The target is the large ribosomal subunit protein uL23 from an unclassified archaeon.

Target sequence: MKNYDVLINPLTTEKSVRLMETENKLTFIVAKNASKKMIKDAAETLFSLKVKKVNTHNNLGKKIAVVTLHPDFNAMDVATKLGII

Starting antibody Fv, numbered sequentially along each chain: VH: EVQLVQSGAEVKKPGESLKISCKGSGYDFYADSISWVRQMPGKGLEWMGFIIPLFGMTNYAPSFQGQVTISADKSISTAYLQWSSLKASDTAMYYCARRDLKIFKEYSFSWGQGTLVTVSS VL: DIQMTQSPSSLSASVGDRVTITCRASQSVSKYTAWYQQKPGKAPKLLIYAITQLQSGVPSRFSGSGSGTDFTLTISSLQPEDFATYYCQQEFARPRTFGQGTKVEIK

All structures and binding effects described here were computed, and none were measured.

## Variant 1

With heavy-chain F55Y+I103V, the binder was predicted to hold the target far less firmly than the starting design, which remained the reference (the best design so far). Heavy-chain Phe55 had rested against target Leu7, Ile8, Asn9, Pro10 and Phe28. Heavy-chain Ile103 had touched target Val78, Lys81 and Leu82 and shared a backbone hydrogen bond with target Phe47. The variant could not be placed reliably on the target, so a buried hydroxyl and lost packing are only candidate explanations.

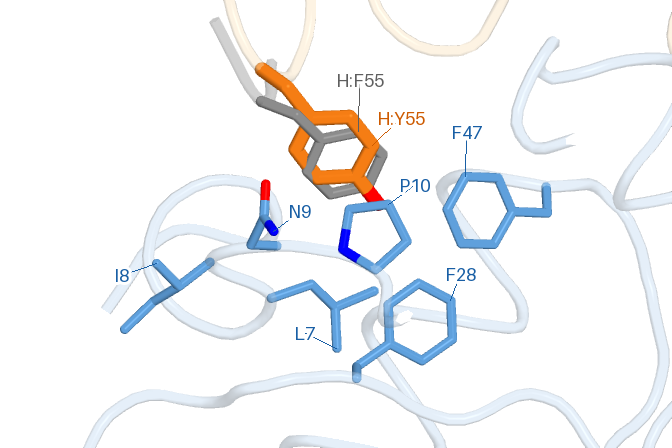
Heavy-chain F55Y, with the old side chain in gray, the new one in orange, and target Leu7 to Pro10, Phe28 and Phe47 in blue. Here and below, any dashes link polar atoms that lie close in one sampled model; only those that persist from model to model count as bonds in the text.

## Variant 2

The predicted affinity of heavy-chain L101I+Y107E came out ahead of the reference. In CDR-H3, Ile101 kept leucine's contacts with target Phe47 and Leu82 and also reached target Lys81, which heavy-chain Ile103 now only grazed. Heavy-chain Glu107 formed a salt bridge with that lysine, where tyrosine had merely leaned against it. The charge pair plausibly helped, though neither edit was tested alone. Both were carried forward in the new reference.

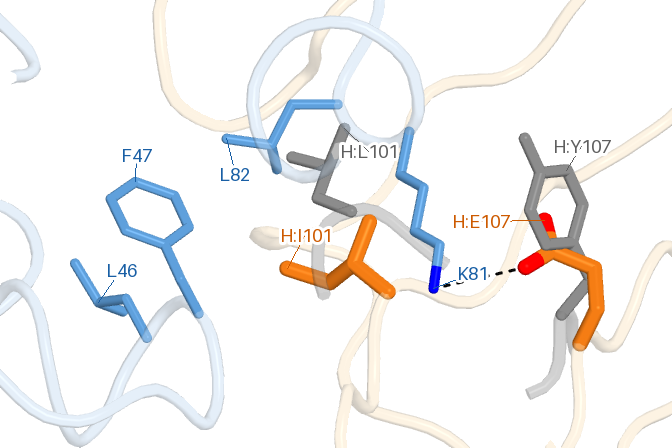
Heavy-chain L101I+Y107E with target Leu46, Phe47, Lys81 and Leu82, the old binder overlaid on the new pose.

## Variant 3

With the reference as the baseline, heavy-chain R99W+I103W lowered predicted affinity and was dropped. Heavy-chain Trp99 lay against target Lys81, as arginine had. Heavy-chain Ile103 had brushed target Ser48, Phe73, Val78 and Lys81, whereas tryptophan settled against target Asp77. The large rings may have fitted poorly beside these charged residues.

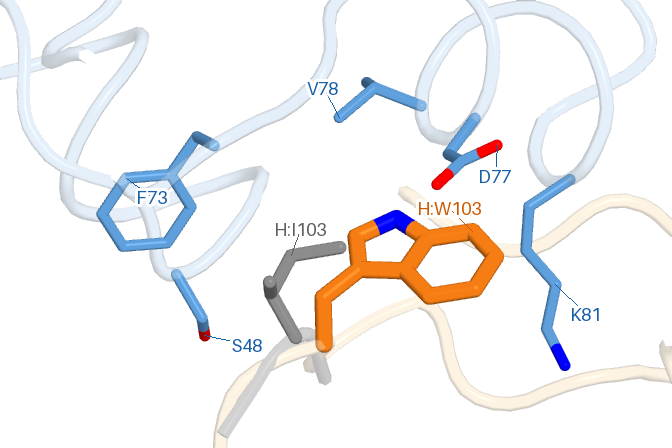
Heavy-chain I103W with target Ser48, Phe73, Asp77, Val78 and Lys81.

## Variant 4

All told, heavy-chain E107R + light-chain K31R was predicted to bind far more weakly, and the reference stood. Light-chain Arg31 preserved lysine's salt bridge to target Asp77, and heavy-chain Ala31 gained contact with target Phe47. Heavy-chain Arg107, however, lost the bridge to target Lys81. Putting a positive charge beside that lysine seems the likelier cause.

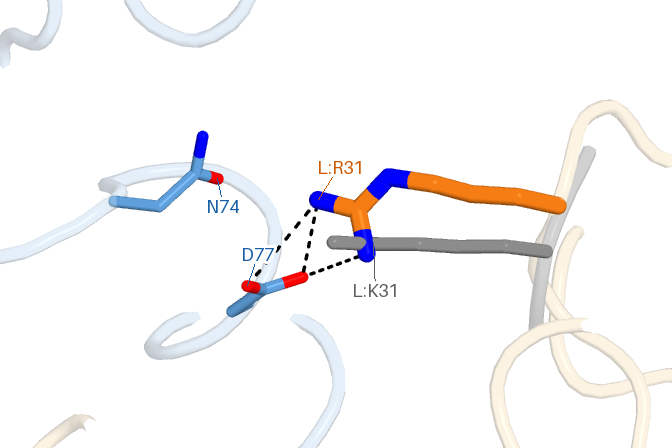
Light-chain K31R with target Asn74 and Asp77.

## Variant 5

The binder was changed by heavy-chain F50N + light-chain F92V, with about no net effect on predicted binding. Heavy-chain Phe50 had sat against target Gly83; asparagine hardly reached it, but heavy-chain Ile52 took up the contact, perhaps compensating. Light-chain Val92 gave up only a faint touch on target Ile85. Neither ring appeared essential, and neither edit was kept.

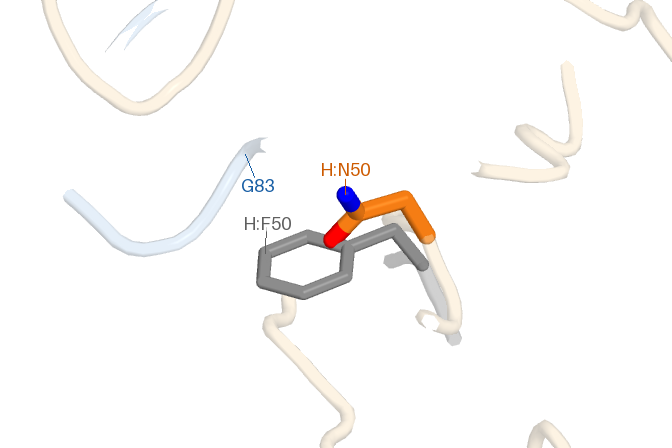
Heavy-chain F50N with target Gly83.

## Variant 6

Carrying light-chain Y32A, the binder formed a weaker modelled interaction than the reference. Tyrosine had hydrogen-bonded to target Asp77 and lain against both it and target Thr80. Alanine made no lasting contact, and the neighboring salt bridge from light-chain Lys31 to target Asp77 also disappeared, suggesting that the ring helped organize this patch. New contacts from heavy-chain Tyr30 and Ile52 did not make up the loss, and the edit was dropped.

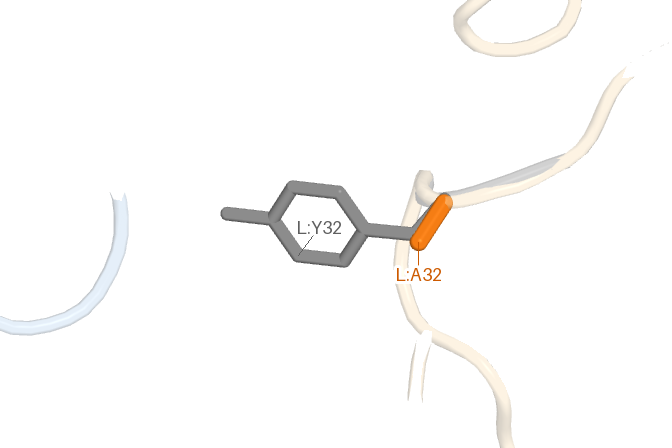
Light-chain Y32A, the old binder overlaid on the new pose, with no target residue near enough to draw.

## Variant 7

With light-chain R96H, the binder was predicted to hold the target less firmly, so arginine stayed. In the reference it had hydrogen-bonded to the backbone of target Ile85. Histidine only skimmed that residue, probably because it was too short, and light-chain Arg94 lost its packing there as well.

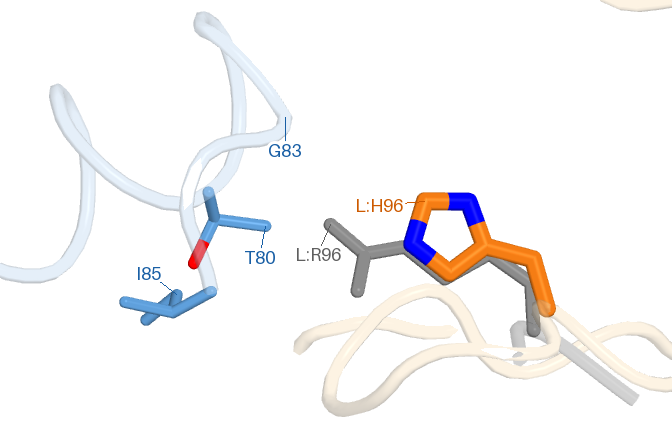
Light-chain R96H with target Thr80, Gly83 and Ile85.

## Variant 8

Set against the reference, the computed affinity of heavy-chain I101D came out behind. Aspartate gained a salt bridge to target Lys81 but surrendered isoleucine's contacts with target Phe47 and Leu82. Covering those hydrophobic residues was apparently worth more than offering another acid to a lysine already paired with heavy-chain Glu107. Isoleucine was retained.

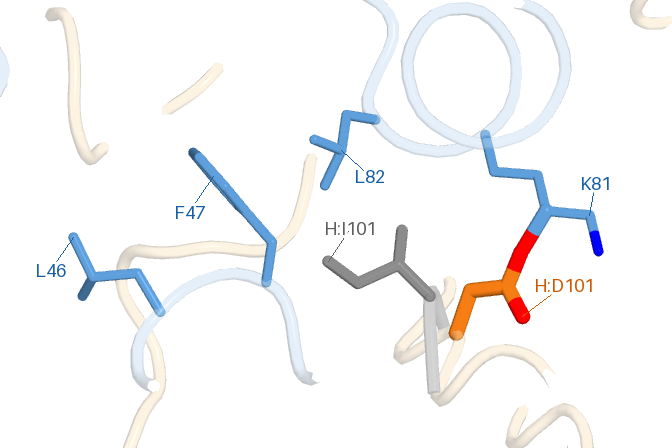
Heavy-chain I101D with target Leu46, Phe47, Lys81 and Leu82.

## Variant 9

Relative to the reference, heavy-chain R99Y + light-chain K31H lowered predicted affinity and was not kept. Heavy-chain Tyr99 still touched target Lys81, but that lysine's salt bridge with heavy-chain Glu107 was lost. Light-chain His31 made a hydrogen bond to target Asp77 in place of a salt bridge. The loss of either charge pair could account for the decline.

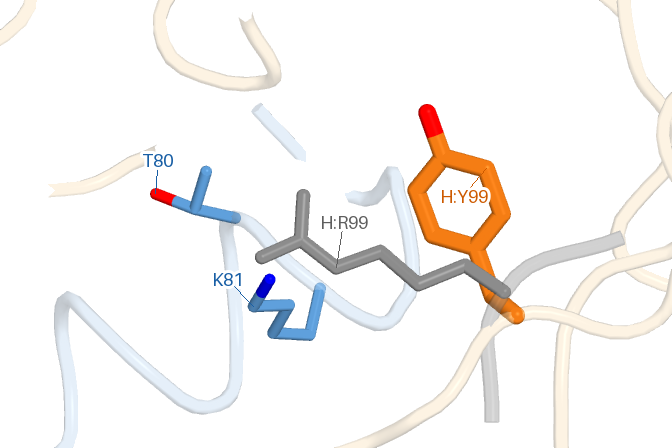
Heavy-chain R99Y with target Thr80 and Lys81.

## Variant 10

Overall, the light-chain R94D variant was predicted to bind far more weakly and was discarded. Arginine had lain along target Ile85 and hydrogen-bonded to its backbone. No dependable structure of the complex emerged with aspartate. A short, negative side chain would be a poor partner for backbone oxygens at the end of the target chain, but that remains an inference.

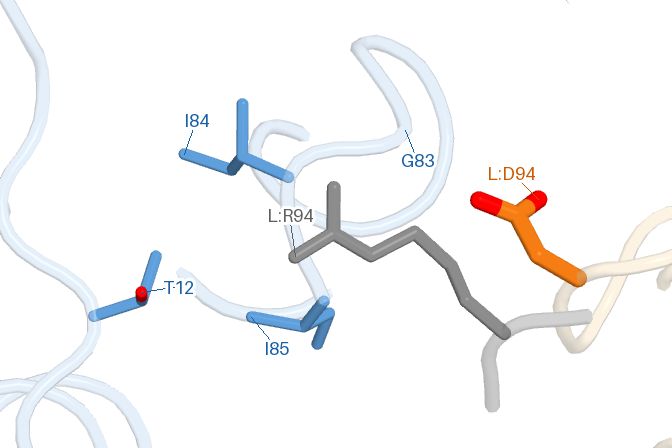
Light-chain R94D with target Thr12, Gly83, Ile84 and Ile85.

## Variant 11

The edits were heavy-chain S33D + light-chain Y32F, and little net change in predicted binding followed. Heavy-chain Asp33, like serine, only grazed target Lys81 and Leu82. Light-chain Phe32 lost the hydrogen bond to target Asp77 but stayed against target Asp77 and Thr80 and added target Lys81. Taken with the alanine result, this suggested that the ring mattered more than its hydroxyl. The reference was unchanged.

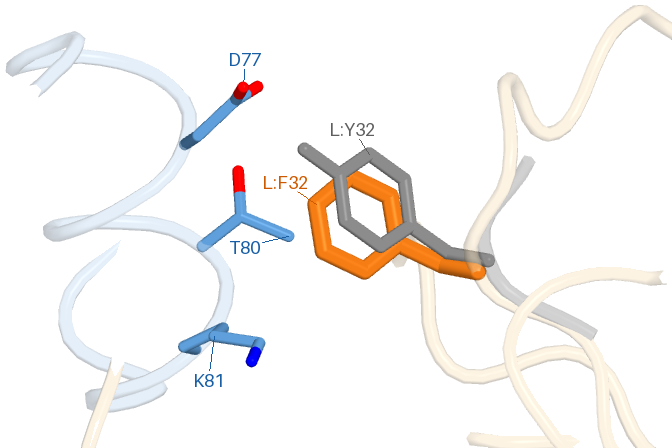
Light-chain Y32F with target Asp77, Thr80 and Lys81, the old binder overlaid on the new pose.

## Variant 12

Carrying heavy-chain I52Y + light-chain Y32H, the binder formed a weaker predicted interaction than the reference. Heavy-chain Tyr52 pressed against target Leu82, where isoleucine had only skirted target Leu82 to Ile84. Light-chain His32 kept tyrosine's contacts, including the hydrogen bond, yet light-chain Lys31 lost its salt bridge to target Asp77. That loss or the added heavy-chain bulk may have been responsible, and both edits were dropped.

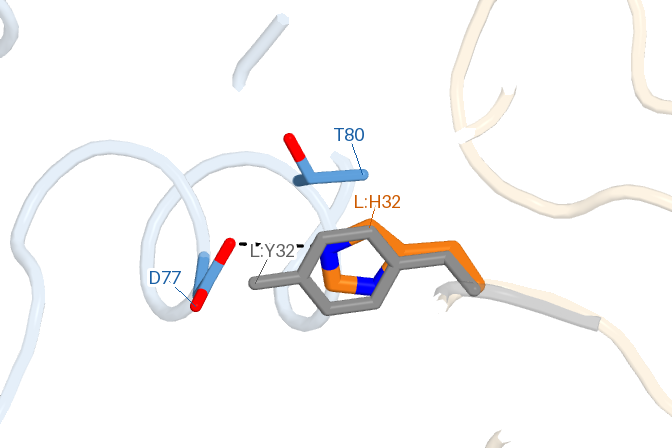
Light-chain Y32H with target Asp77 and Thr80, the old binder overlaid on the new pose.

## Variant 13

With heavy-chain F104G, the binder was predicted to hold the target more firmly, and this variant became the reference. Phenylalanine had rested on target Phe73, while glycine made no consistent contact, so the contacts at this position do not explain the gain. Glycine's small size and backbone freedom may have let the rest of CDR-H3 settle better.

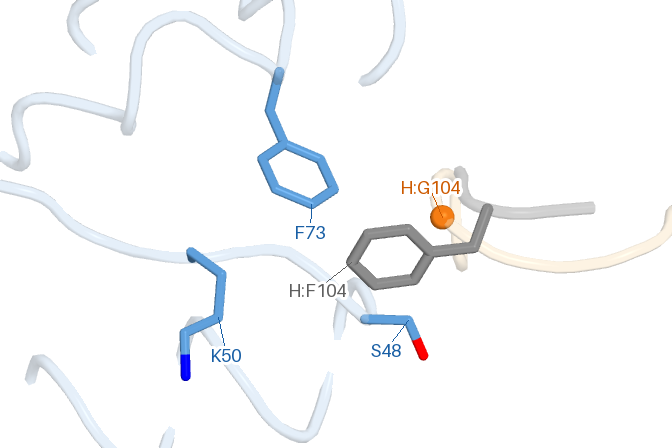
Heavy-chain F104G with target Ser48, Lys50 and Phe73.

## Variant 14

The predicted affinity of heavy-chain Y30D+K105T came out roughly even with the new reference, which stayed in place. Heavy-chain Asp30 lost tyrosine's contact with target Tyr4. Heavy-chain Ala31 picked it up and heavy-chain Ile101 reached target Leu46, possibly offsetting the loss. Heavy-chain Thr105, like lysine, scarcely met target Ser48.

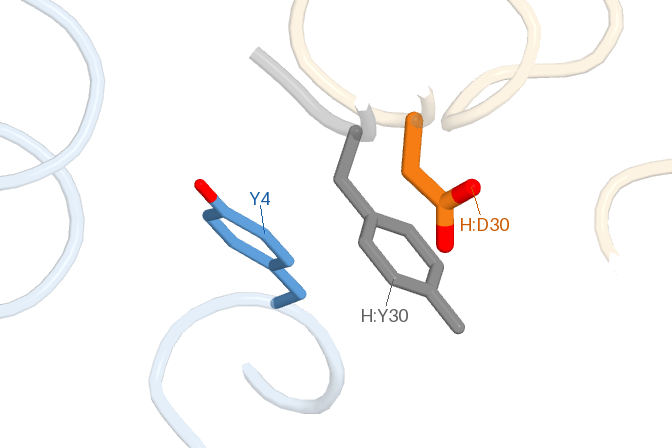
Heavy-chain Y30D with target Tyr4.

## Variant 15

Against the reference, heavy-chain F55M lowered computed affinity and was rejected. Phenylalanine had covered target Leu7 to Pro10 and Leu82, whereas methionine lay against target Phe28 instead. New light-chain contacts with target Met76 and Ile85 did not compensate. Together with the earlier variant containing F55Y, this suggested a site suited to a flat, wholly nonpolar ring.

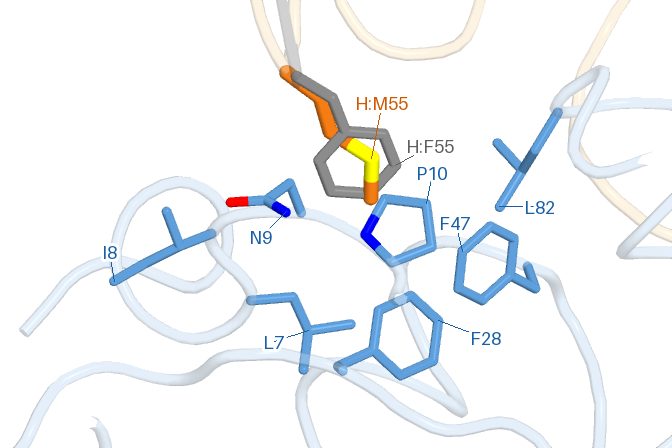
Heavy-chain F55M with target Leu7 to Pro10, Phe28, Phe47 and Leu82.

## Variant 16

On balance, heavy-chain Y30S + light-chain K31R was predicted to bind much like the reference and was not adopted. Heavy-chain Ser30 retained little of tyrosine's contact with target Tyr4, and heavy-chain Ile101 again reached target Leu46. Light-chain Arg31 kept the salt bridge to target Asp77. Its apparent tolerance here strengthened the case that heavy-chain E107R caused the large drop in variant 4.

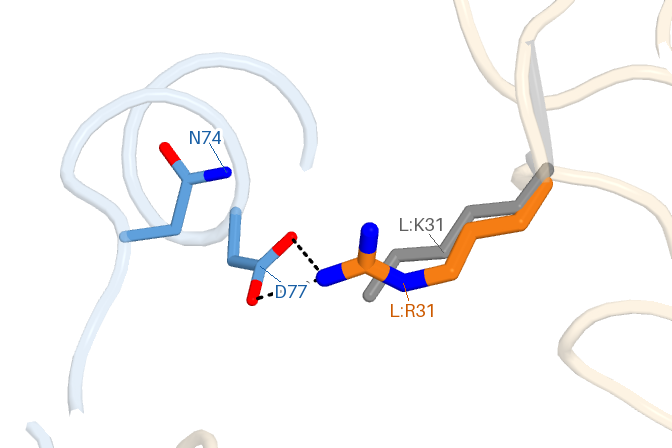
Light-chain K31R with target Asn74 and Asp77.

## Variant 17

The binder was changed by heavy-chain D100L + light-chain R96F, and a large impairment of predicted binding followed. Heavy-chain Asp100 had hydrogen-bonded through its backbone to target Lys81, and light-chain Arg96, in this reference, to the backbone of target Thr80. Neither replacement stayed in contact. Heavy-chain Lys102 also lost its hydrogen bonds to the backbone of target Thr45 and Leu46, hinting at a wider disturbance that could have come from either edit. Neither was kept.

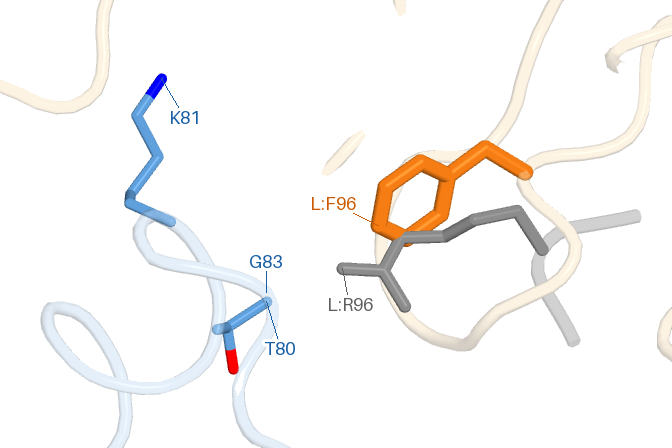
Light-chain R96F with target Thr80, Lys81 and Gly83.

## The final design

The best design was variant 13, carrying heavy-chain L101I+F104G+Y107E. It was predicted to bind far better than the starting design, with a confidently modelled interface.

Final sequence: VH: EVQLVQSGAEVKKPGESLKISCKGSGYDFYADSISWVRQMPGKGLEWMGFIIPLFGMTNYAPSFQGQVTISADKSISTAYLQWSSLKASDTAMYYCARRDIKIGKEESFSWGQGTLVTVSS VL: DIQMTQSPSSLSASVGDRVTITCRASQSVSKYTAWYQQKPGKAPKLLIYAITQLQSGVPSRFSGSGSGTDFTLTISSLQPEDFATYYCQQEFARPRTFGQGTKVEIK

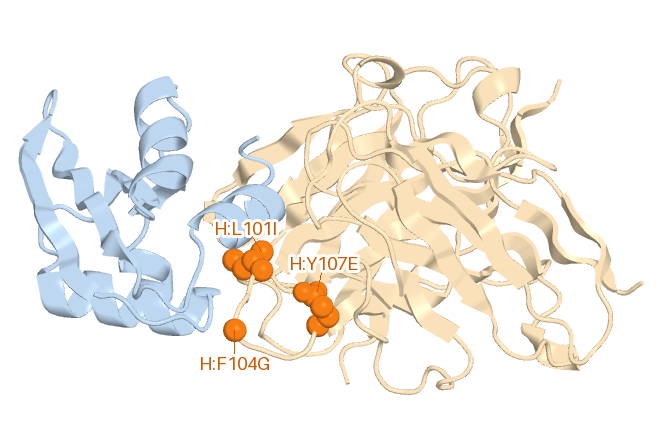
The final complex, with the target in pale blue, the binder in pale orange and side chains that differ from the start as orange spheres.

## What the predictions favored

The predictions favored nonpolar cover for the target's hydrophobic surface: heavy-chain Phe55 on target Leu7 to Pro10, heavy-chain Ile101 on target Phe47 and Leu82, and heavy-chain Ile103 against target Leu49, Phe73 and Val78. Next door, at heavy-chain position 104, glycine did better than a bulky ring.

They also favored complementary charges along the target helix, with heavy-chain Glu107 facing target Lys81 and lysine or arginine at light-chain position 31 facing target Asp77, supported by tyrosine or phenylalanine at light-chain position 32. Long, basic side chains suited the target's backbone and chain end: light-chain Arg94 and Arg96 near target Thr80 to Ile85, and heavy-chain Lys102, never itself edited, at target Thr45 and Leu46. Heavy-chain positions 30, 33, 50 and 105 and light-chain position 92 looked tolerant, though only paired edits tested them.

Single edits argued against an acid at heavy-chain 101 or light-chain 94, methionine at heavy-chain 55, alanine at light-chain 32 and histidine at light-chain 96. Paired edits argued, less directly, against a positive charge at heavy-chain 107, large aromatics at heavy-chain 52, 99 or 103, and hydrophobic replacements at heavy-chain 100 or light-chain 96.